Nanobody design against a Selenomonadaceae transposase DDE domain-containing protein

The target is a transposase DDE domain-containing protein from Selenomonadaceae, possibly one domain of it. Its site spans helices and loops bearing aromatic and charged side chains. Every structure here is computed, and every binding outcome is a prediction from those models rather than a measurement.

Target sequence: MLFAGLRLEVRRFFGTIMLMLGDRGYSRADRKQMIRSSGLIEKCRDYDSATYVLHYNVEDWCDYMVNGNKWPRTPEERQRYSCWH

Starting nanobody: QVQLVESGGGLVQAGGSLRLSCAASGFTSSGLLFHWYRQAPGKEREWVAAILTGLDIIHYADSVKGRFTISRDNAKNTVYLQMNSLKPEDTAVYYCNVQPRPSFRGGPEYWGQGTQVTVSS

Here is the predicted structure of the unmutated complex.
Amino acid sequence: MLFAGLRLEVRRFFGTIMLMLGDRGYSRADRKQMIRSSGLIEKCRDYDSATYVLHYNVEDWCDYMVNGNKWPRTPEERQRYSCWH
Amino acid sequence: QVQLVESGGGLVQAGGSLRLSCAASGFTSSGLLFHWYRQAPGKEREWVAAILTGLDIIHYADSVKGRFTISRDNAKNTVYLQMNSLKPEDTAVYYCNVQPRPSFRGGPEYWGQGTQVTVSS
Repeated sequence: MLFAGLRLEVRRFFGTIMLMLGDRGYSRADRKQMIRSSGLIEKCRDYDSATYVLHYNVEDWCDYMVNGNKWPRTPEERQRYSCWH
Repeated sequence: QVQLVESGGGLVQAGGSLRLSCAASGFTSSGLLFHWYRQAPGKEREWVAAILTGLDIIHYADSVKGRFTISRDNAKNTVYLQMNSLKPEDTAVYYCNVQPRPSFRGGPEYWGQGTQVTVSS
């Protein structure tokens, strides 16, 4: 299981990410690979790091994964995302 | 009052090293998304590196990978840019930028005044 050995609340958090990526049209296999390549599973094996991951918005992590595991590099890119709110 | 102060710039020979600092004060959150940018005269501002200090998630521009290292000291709310193997094309004003909440969906961001780095041949 992709999330084996993680705390229940962390598994629920990734479960929510799986749902949100599905809503954006990604296949289950692609969603798993996006989460795997993000490095967040490994971060969440450390207790303090997992606490940090859980305090950021699920939606922002989904955007991060969709953006190729990168933050927007320019203020213009950041403005483009914000206009969807 | 929120404030970002860059320091550590100067004149250095090609092949040399400098360490830039960006000290952040007045922020209430502990996980800040810091960016470094640089701008040479007559050129567009260029993104250099980023760190999310709560998780040490770090990214570099291809032009600096292997030569620059970003790090943090959370007790001082400060990030550093260690610049090694400096080249004349690294000459620029280096700017620190902070997003207090790392969000793709907008929010405040803050800029420092910049610090000059000059690399002579």

Numbering runs sequentially along each chain, not by an antibody scheme. Mutations are always in the binder, and each mutant is built on and compared with the baseline, the best design so far.

The first mutant combines p.Leu52Met in CDR2 with p.Arg105Ser in CDR3. Leu52 rests against target Tyr56 and Trp71, while Arg105 forms salt bridges with target Glu59 and Asp63. The predicted interaction keeps roughly the strength of the baseline, which stays. Met52 adds target Trp61, while Ser105 gives up the bridges. Either they matter little or the methionine compensates.

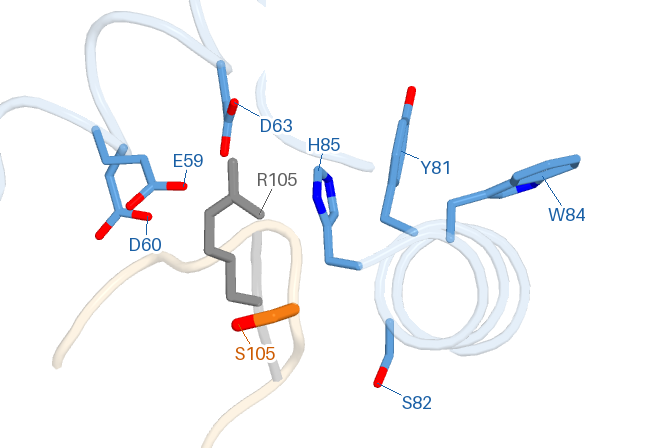
The p.Arg105Ser site, with the old side chain gray, the new one orange, and target residues including Glu59 and Asp63 blue. Each close-up shows one of several predicted models, with close polar atoms joined by dashes; the text goes by what most predictions agree on, which may be fewer bonds.

Next, p.Gly54Leu changes a CDR2 glycine that grazes target Tyr52, and p.Arg105Asp reverses the bridging arginine's charge. The flag is for little change in predicted affinity, so the baseline stands. Leu54 meets target Tyr52, Asp105 lies against target Ser82, and binder Arg101 now pairs with target Asp60. These contacts may offset the lost bridges.

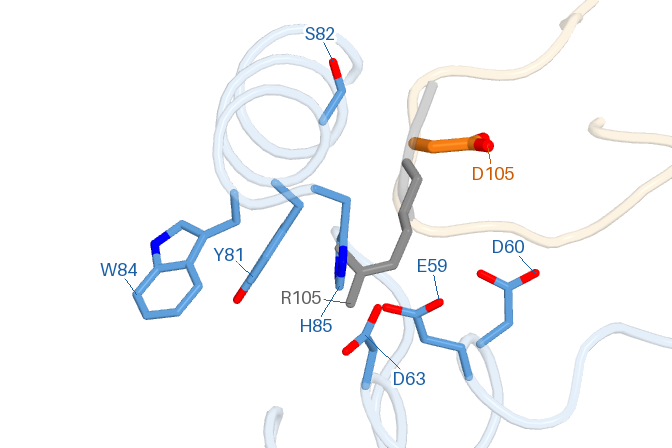
The p.Arg105Asp site, with target Glu59, Asp63 and Ser82.

The pair p.Leu52Arg and p.Arg105Lys alters the leucine beside target Tyr56 and Trp71 and the arginine at target Glu59 and Asp63. Predicted binding is greatly diminished, and the model finds no reliable placement. Since position 105 has accepted harsher changes, the likelier cause is a charge at 52 among aromatic rings.

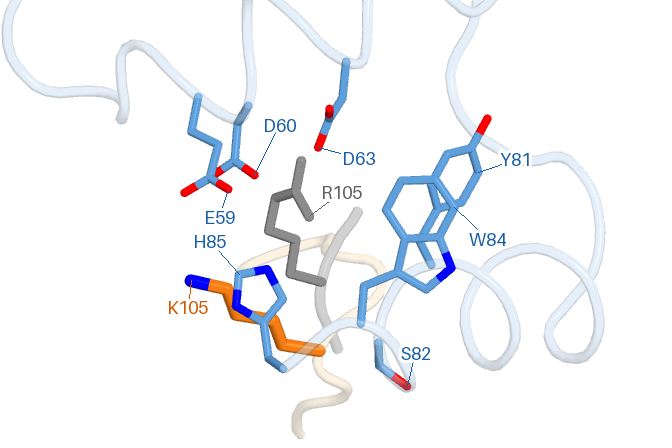
The p.Arg105Lys variant laid onto the baseline pose, with target Glu59 and Asp63.

With p.Leu52Trp, the same leucine grows, while p.Asp56Gly removes a CDR2 side chain that skims target Lys43. This mutant may well bind less tightly than the baseline, by the model's estimate. Its pose is uncertain, so contacts offer no explanation. Tryptophan could be too bulky, or glycine could loosen the loop.

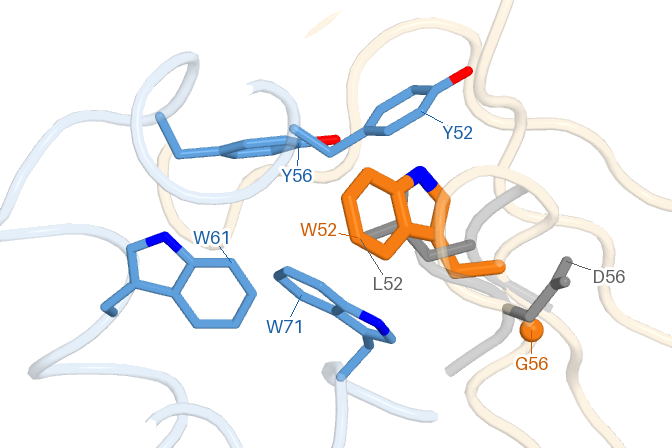
The p.Leu52Trp and p.Asp56Gly sites, with target Tyr52, Tyr56, Trp61 and Trp71.

In CDR3, p.Arg101Gln replaces a residue with no stable contact, and p.Phe104Trp enlarges a ring lying among target Asp63, Tyr64, Asn67, Trp71, Pro72 and Tyr81. Our model suggests that the pair enhances recognition, and it becomes the baseline. Trp104 leaves Tyr64, reaches target Glu77 and hydrogen-bonds to the target Lys70 backbone, which phenylalanine's side chain cannot do. Gln101 makes no lasting contact, so the ring is the likelier contributor.

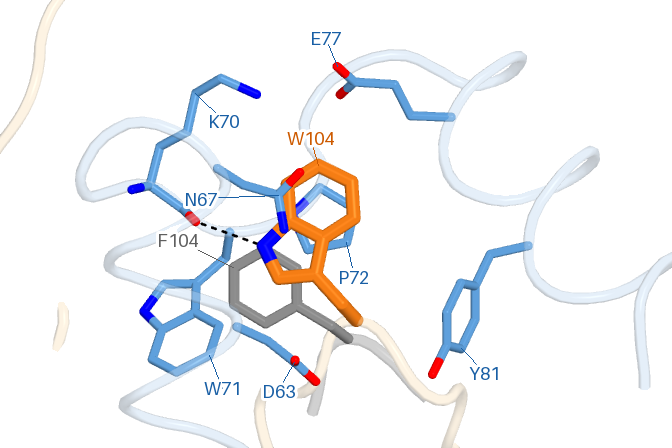
The p.Phe104Trp site, with target Lys70, Trp71, Glu77 and Tyr81.

Then p.Leu52Met changes the leucine against target Tyr56, and p.Trp104Phe removes the indole bonded to target Lys70. The binder ends up binding worse in the prediction. Met52 touches target Tyr56, Trp61 and Trp71, but Phe104 loses the Lys70 bond. As methionine was tolerated earlier, this points to the value of a hydrogen-bonding ring at 104.

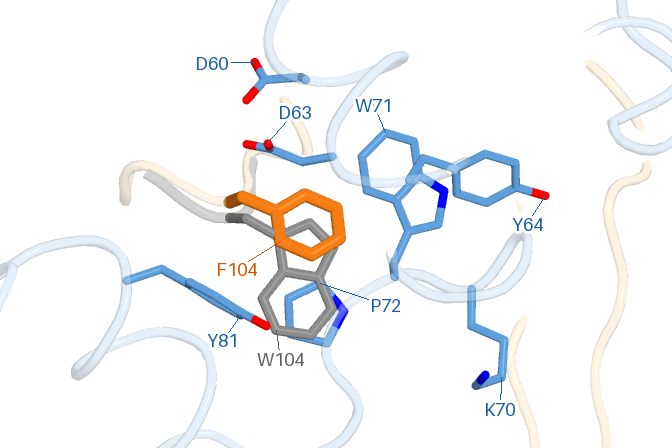
The p.Trp104Phe site, with target Tyr64, Lys70 and Trp71.

Another mutant joins p.Trp104Asp, at that same ring, to p.Gly106Tyr, at a CDR3 glycine just reaching target Tyr81. The modelled interaction loses much of its strength. Asp104 holds no stable contact, Tyr106 only brushes target Gln79, and binder Arg105 loses its bridge to target Asp63. A small acid probably cannot fill the ring's space, especially near target Asp63 and Glu77.

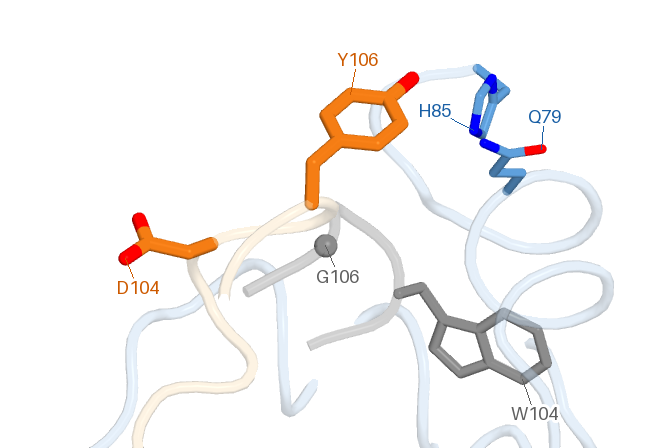
The p.Trp104Asp and p.Gly106Tyr sites, with the old binder laid onto the new pose and target Gln79 and His85.

In CDR2, p.Gly54Tyr adds a ring where glycine grazes target Tyr52, and p.Ile57Leu reshapes a residue in light contact with target Lys43, Trp61 and Tyr64. The model flags a possible affinity loss, and neither is kept. Tyr54 lies against target Tyr52 and Leu57 against target Trp61. These reasonable-looking contacts do not explain the result.

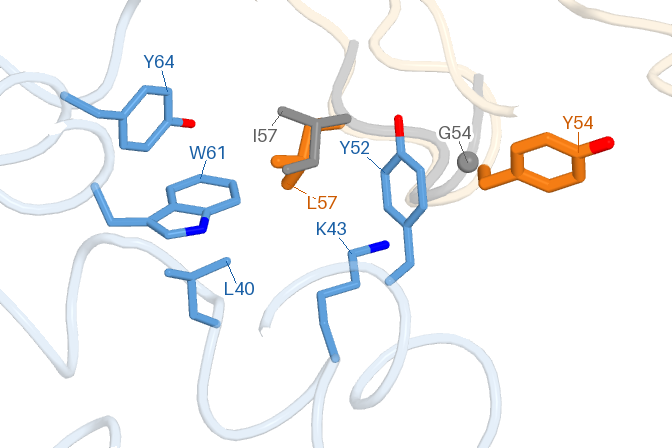
The p.Ile57Leu and p.Gly54Tyr sites, with target Lys43, Tyr52, Trp61 and Tyr64.

The mutation p.Gly31Pro alters a CDR1 glycine whose backbone bonds to target Tyr56, and p.Gln101Val replaces the glutamine that lacks a stable partner. Predicted binding is enhanced, and both enter the baseline. Pro31 keeps the bond and adds contact with target Tyr52, while Val101 skims target Asp60. Proline may stiffen the loop while offering the tyrosine a nonpolar face, though its share is not isolated.

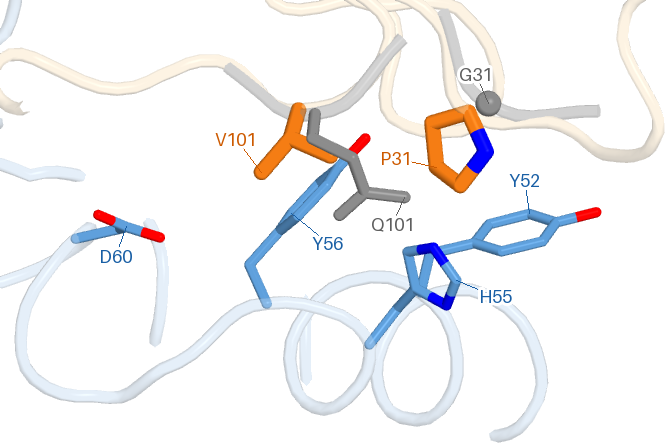
The p.Gly31Pro and p.Gln101Val sites, with target Tyr52, Tyr56 and Asp60.

Now p.Gly54Tyr, beside target Tyr52, accompanies p.Trp104Tyr, at the ring between target Lys70, Trp71 and Tyr81. This mutant is predicted to bind more tightly and becomes the baseline. Tyr54 again meets target Tyr52. Tyr104 keeps the Lys70 bond and pairs its backbone with those of target Arg80 and Tyr81, while binder Gly106 does likewise with target Arg78. The slimmer ring may let CDR3 settle closer, although either mutation could contribute. Tyr54's earlier setback may therefore reflect Leu57 or the different background.

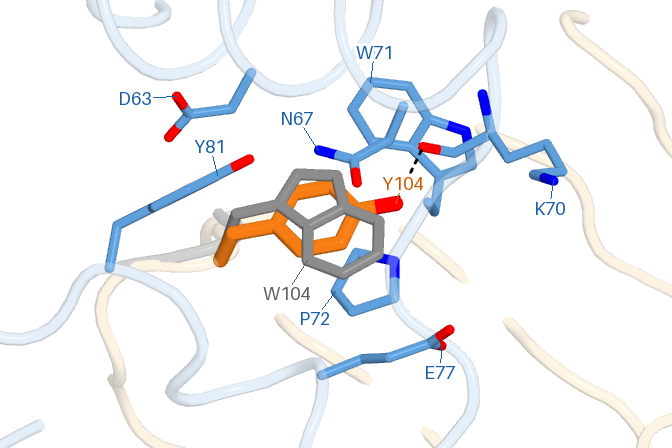
The p.Trp104Tyr site, with target Lys70, Trp71, Glu77 and Tyr81.

Nearby, p.Ser103Thr modifies the serine bonded to target Asp60, and p.Gly106Asp replaces the glycine paired with target Arg78. Our model suggests that this hinders recognition. Thr103 keeps its bond, but Asp106 loses the Arg78 pairing, and binder Tyr104 loses its backbone bonds to target Arg80 and Tyr81. A side chain at 106 plausibly disturbs this close approach.

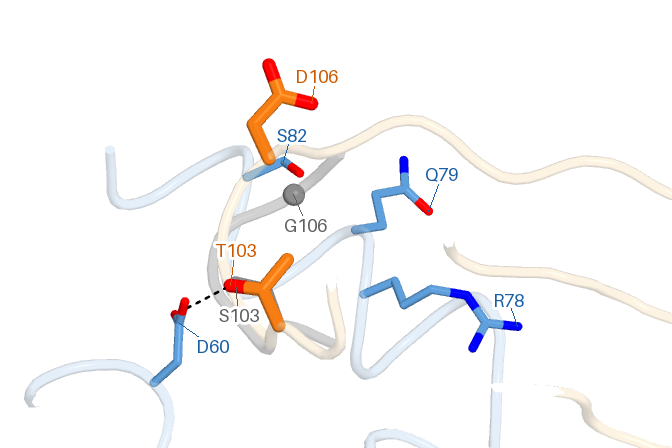
The p.Ser103Thr and p.Gly106Asp sites, with target Asp60, Arg78 and Ser82.

With p.Leu52Gly and p.Gly106Glu, the changes fall on the leucine now touching target Tyr56, Trp61 and Trp71 and the glycine at target Arg78. The binder ends up with far worse predicted binding and no trustworthy pose. A cavity among the rings and a disturbed CDR3 backbone are both plausible causes.

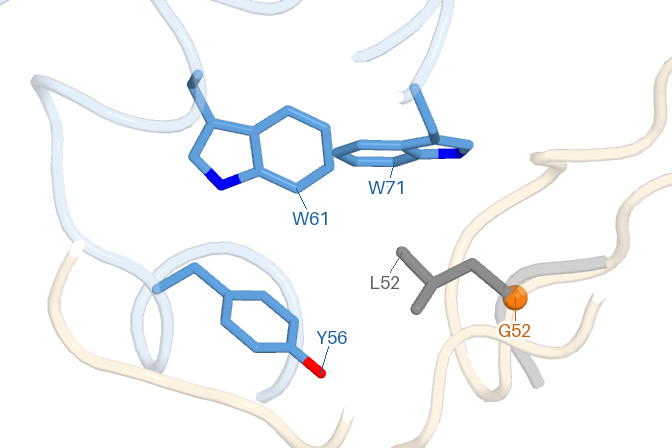
The p.Leu52Gly variant laid onto the baseline pose, with target Tyr56, Trp61 and Trp71.

The mutation p.Leu55Glu targets a CDR2 leucine lying on target Ser49, Tyr52 and Val53, and p.Val101Ile lengthens a valine that skims target Tyr56 and Asp60. The computed interaction weakens sharply, and no dependable pose emerges. Charge on a largely nonpolar patch seems a likelier cause than the modest change at 101.

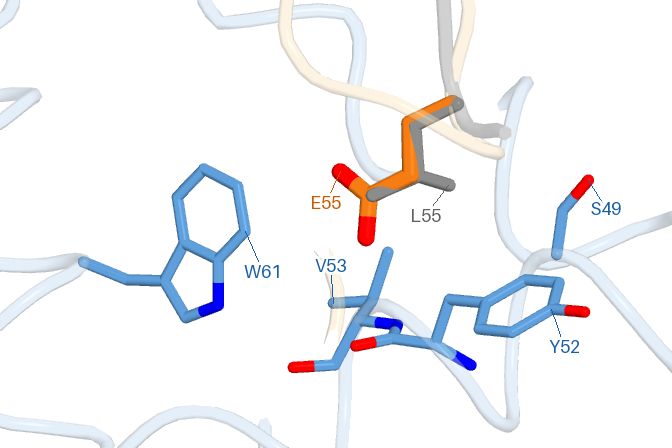
The p.Leu55Glu variant laid onto the baseline pose, with target Ser49, Tyr52 and Val53.

Next come p.Pro31Val, at the proline against target Tyr52 and Tyr56, and p.Asn97Ile, at a CDR3 residue without stable target contact. The model flags a large affinity loss. Val31 retains Tyr52 but loses Tyr56, Ile97 finds no partner, and binder Tyr104 loses its backbone pairing. Either mutation might shift the loops.

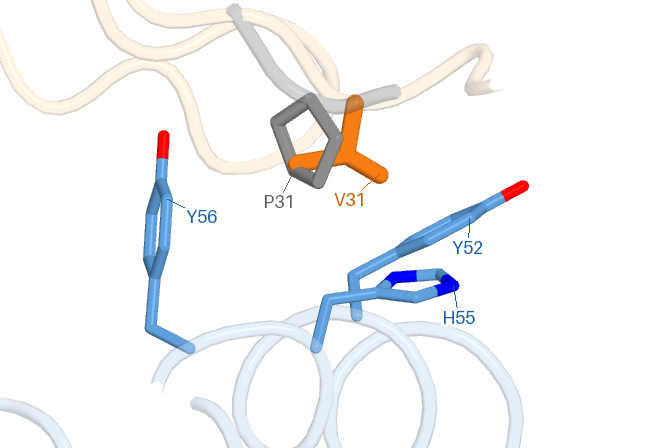
The p.Pro31Val site, with target Tyr52, His55 and Tyr56.

In CDR1, p.His35Lys changes a histidine lightly touching target Trp71 and Pro72, while p.Tyr104Asp removes the ring bonded to target Lys70. Predicted binding is severely diminished. Lys35 sits near the like charge of target Arg78, and Asp104 only grazes target Arg78 and Tyr81. Repulsion may compound the loss of the ring.

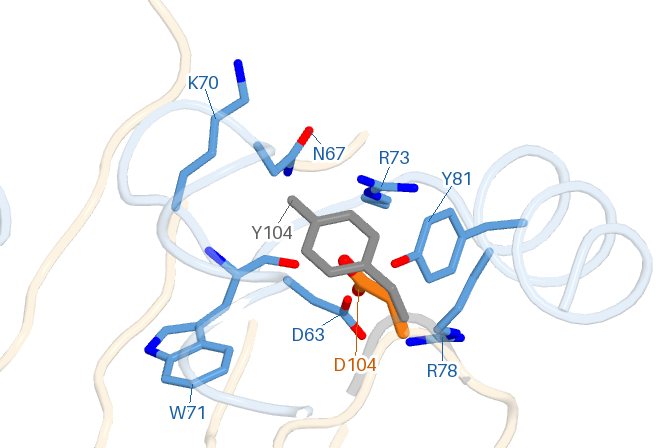
The p.Tyr104Asp site, with target Lys70, Trp71, Arg78 and Tyr81.

The pair p.Pro102Trp and p.Gly106Trp enlarges the CDR3 proline against target Tyr56 and Trp71 and the glycine at target Arg78. This mutant is expected to bind far less tightly. Trp102 trades its aromatic neighbors for a backbone bond to target Asn57, and Trp106 has no stable contact. The added bulk probably displaces the loop.

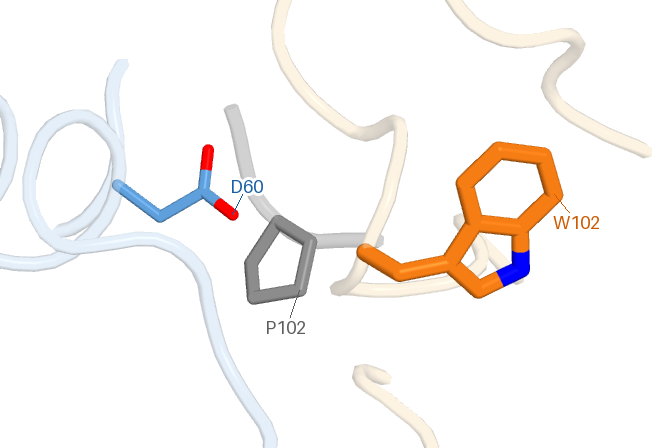
The p.Pro102Trp site, with the old binder laid onto the new pose and target Asp60.

The best design carries p.Gly31Pro, p.Gly54Tyr, p.Arg101Val and p.Phe104Tyr. Its modelled interface is confident, and its predicted binding is far better than the starting nanobody's.

Final sequence: QVQLVESGGGLVQAGGSLRLSCAASGFTSSPLLFHWYRQAPGKEREWVAAILTYLDIIHYADSVKGRFTISRDNAKNTVYLQMNSLKPEDTAVYYCNVQPVPSYRGGPEYWGQGTQVTVSS

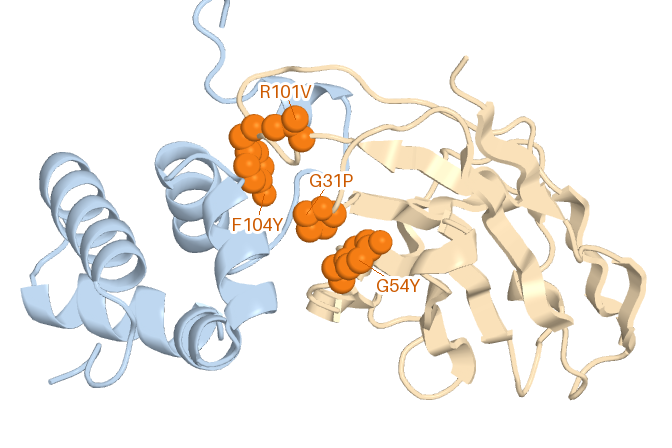
The final complex, with the target pale blue, the binder pale orange and side chains that differ from the start as orange spheres.

The predictions favor nonpolar coverage of target Tyr52, Tyr56, Trp61 and Trp71, supplied by binder Pro31, Tyr54, Pro102 and mid-sized aliphatic residues at 52, 55 and 57. At binder 104 they favor an aromatic ring that can bond to the target Lys70 backbone, with tyrosine in the best design, and at 106 a glycine that can approach target Arg78. Binder Tyr37 and Trp47 at target Arg73, and Glu109 at target Arg78, persist in the final interface but are untested. Binder 105 appears tolerant despite its salt bridges.

The models disfavor mutants with charge at binder 35, 52, 55 or 104, glycine or tryptophan at 52, bulk at 102, or a side chain at 106. Since every mutation came in a pair, these single-position preferences remain inferences.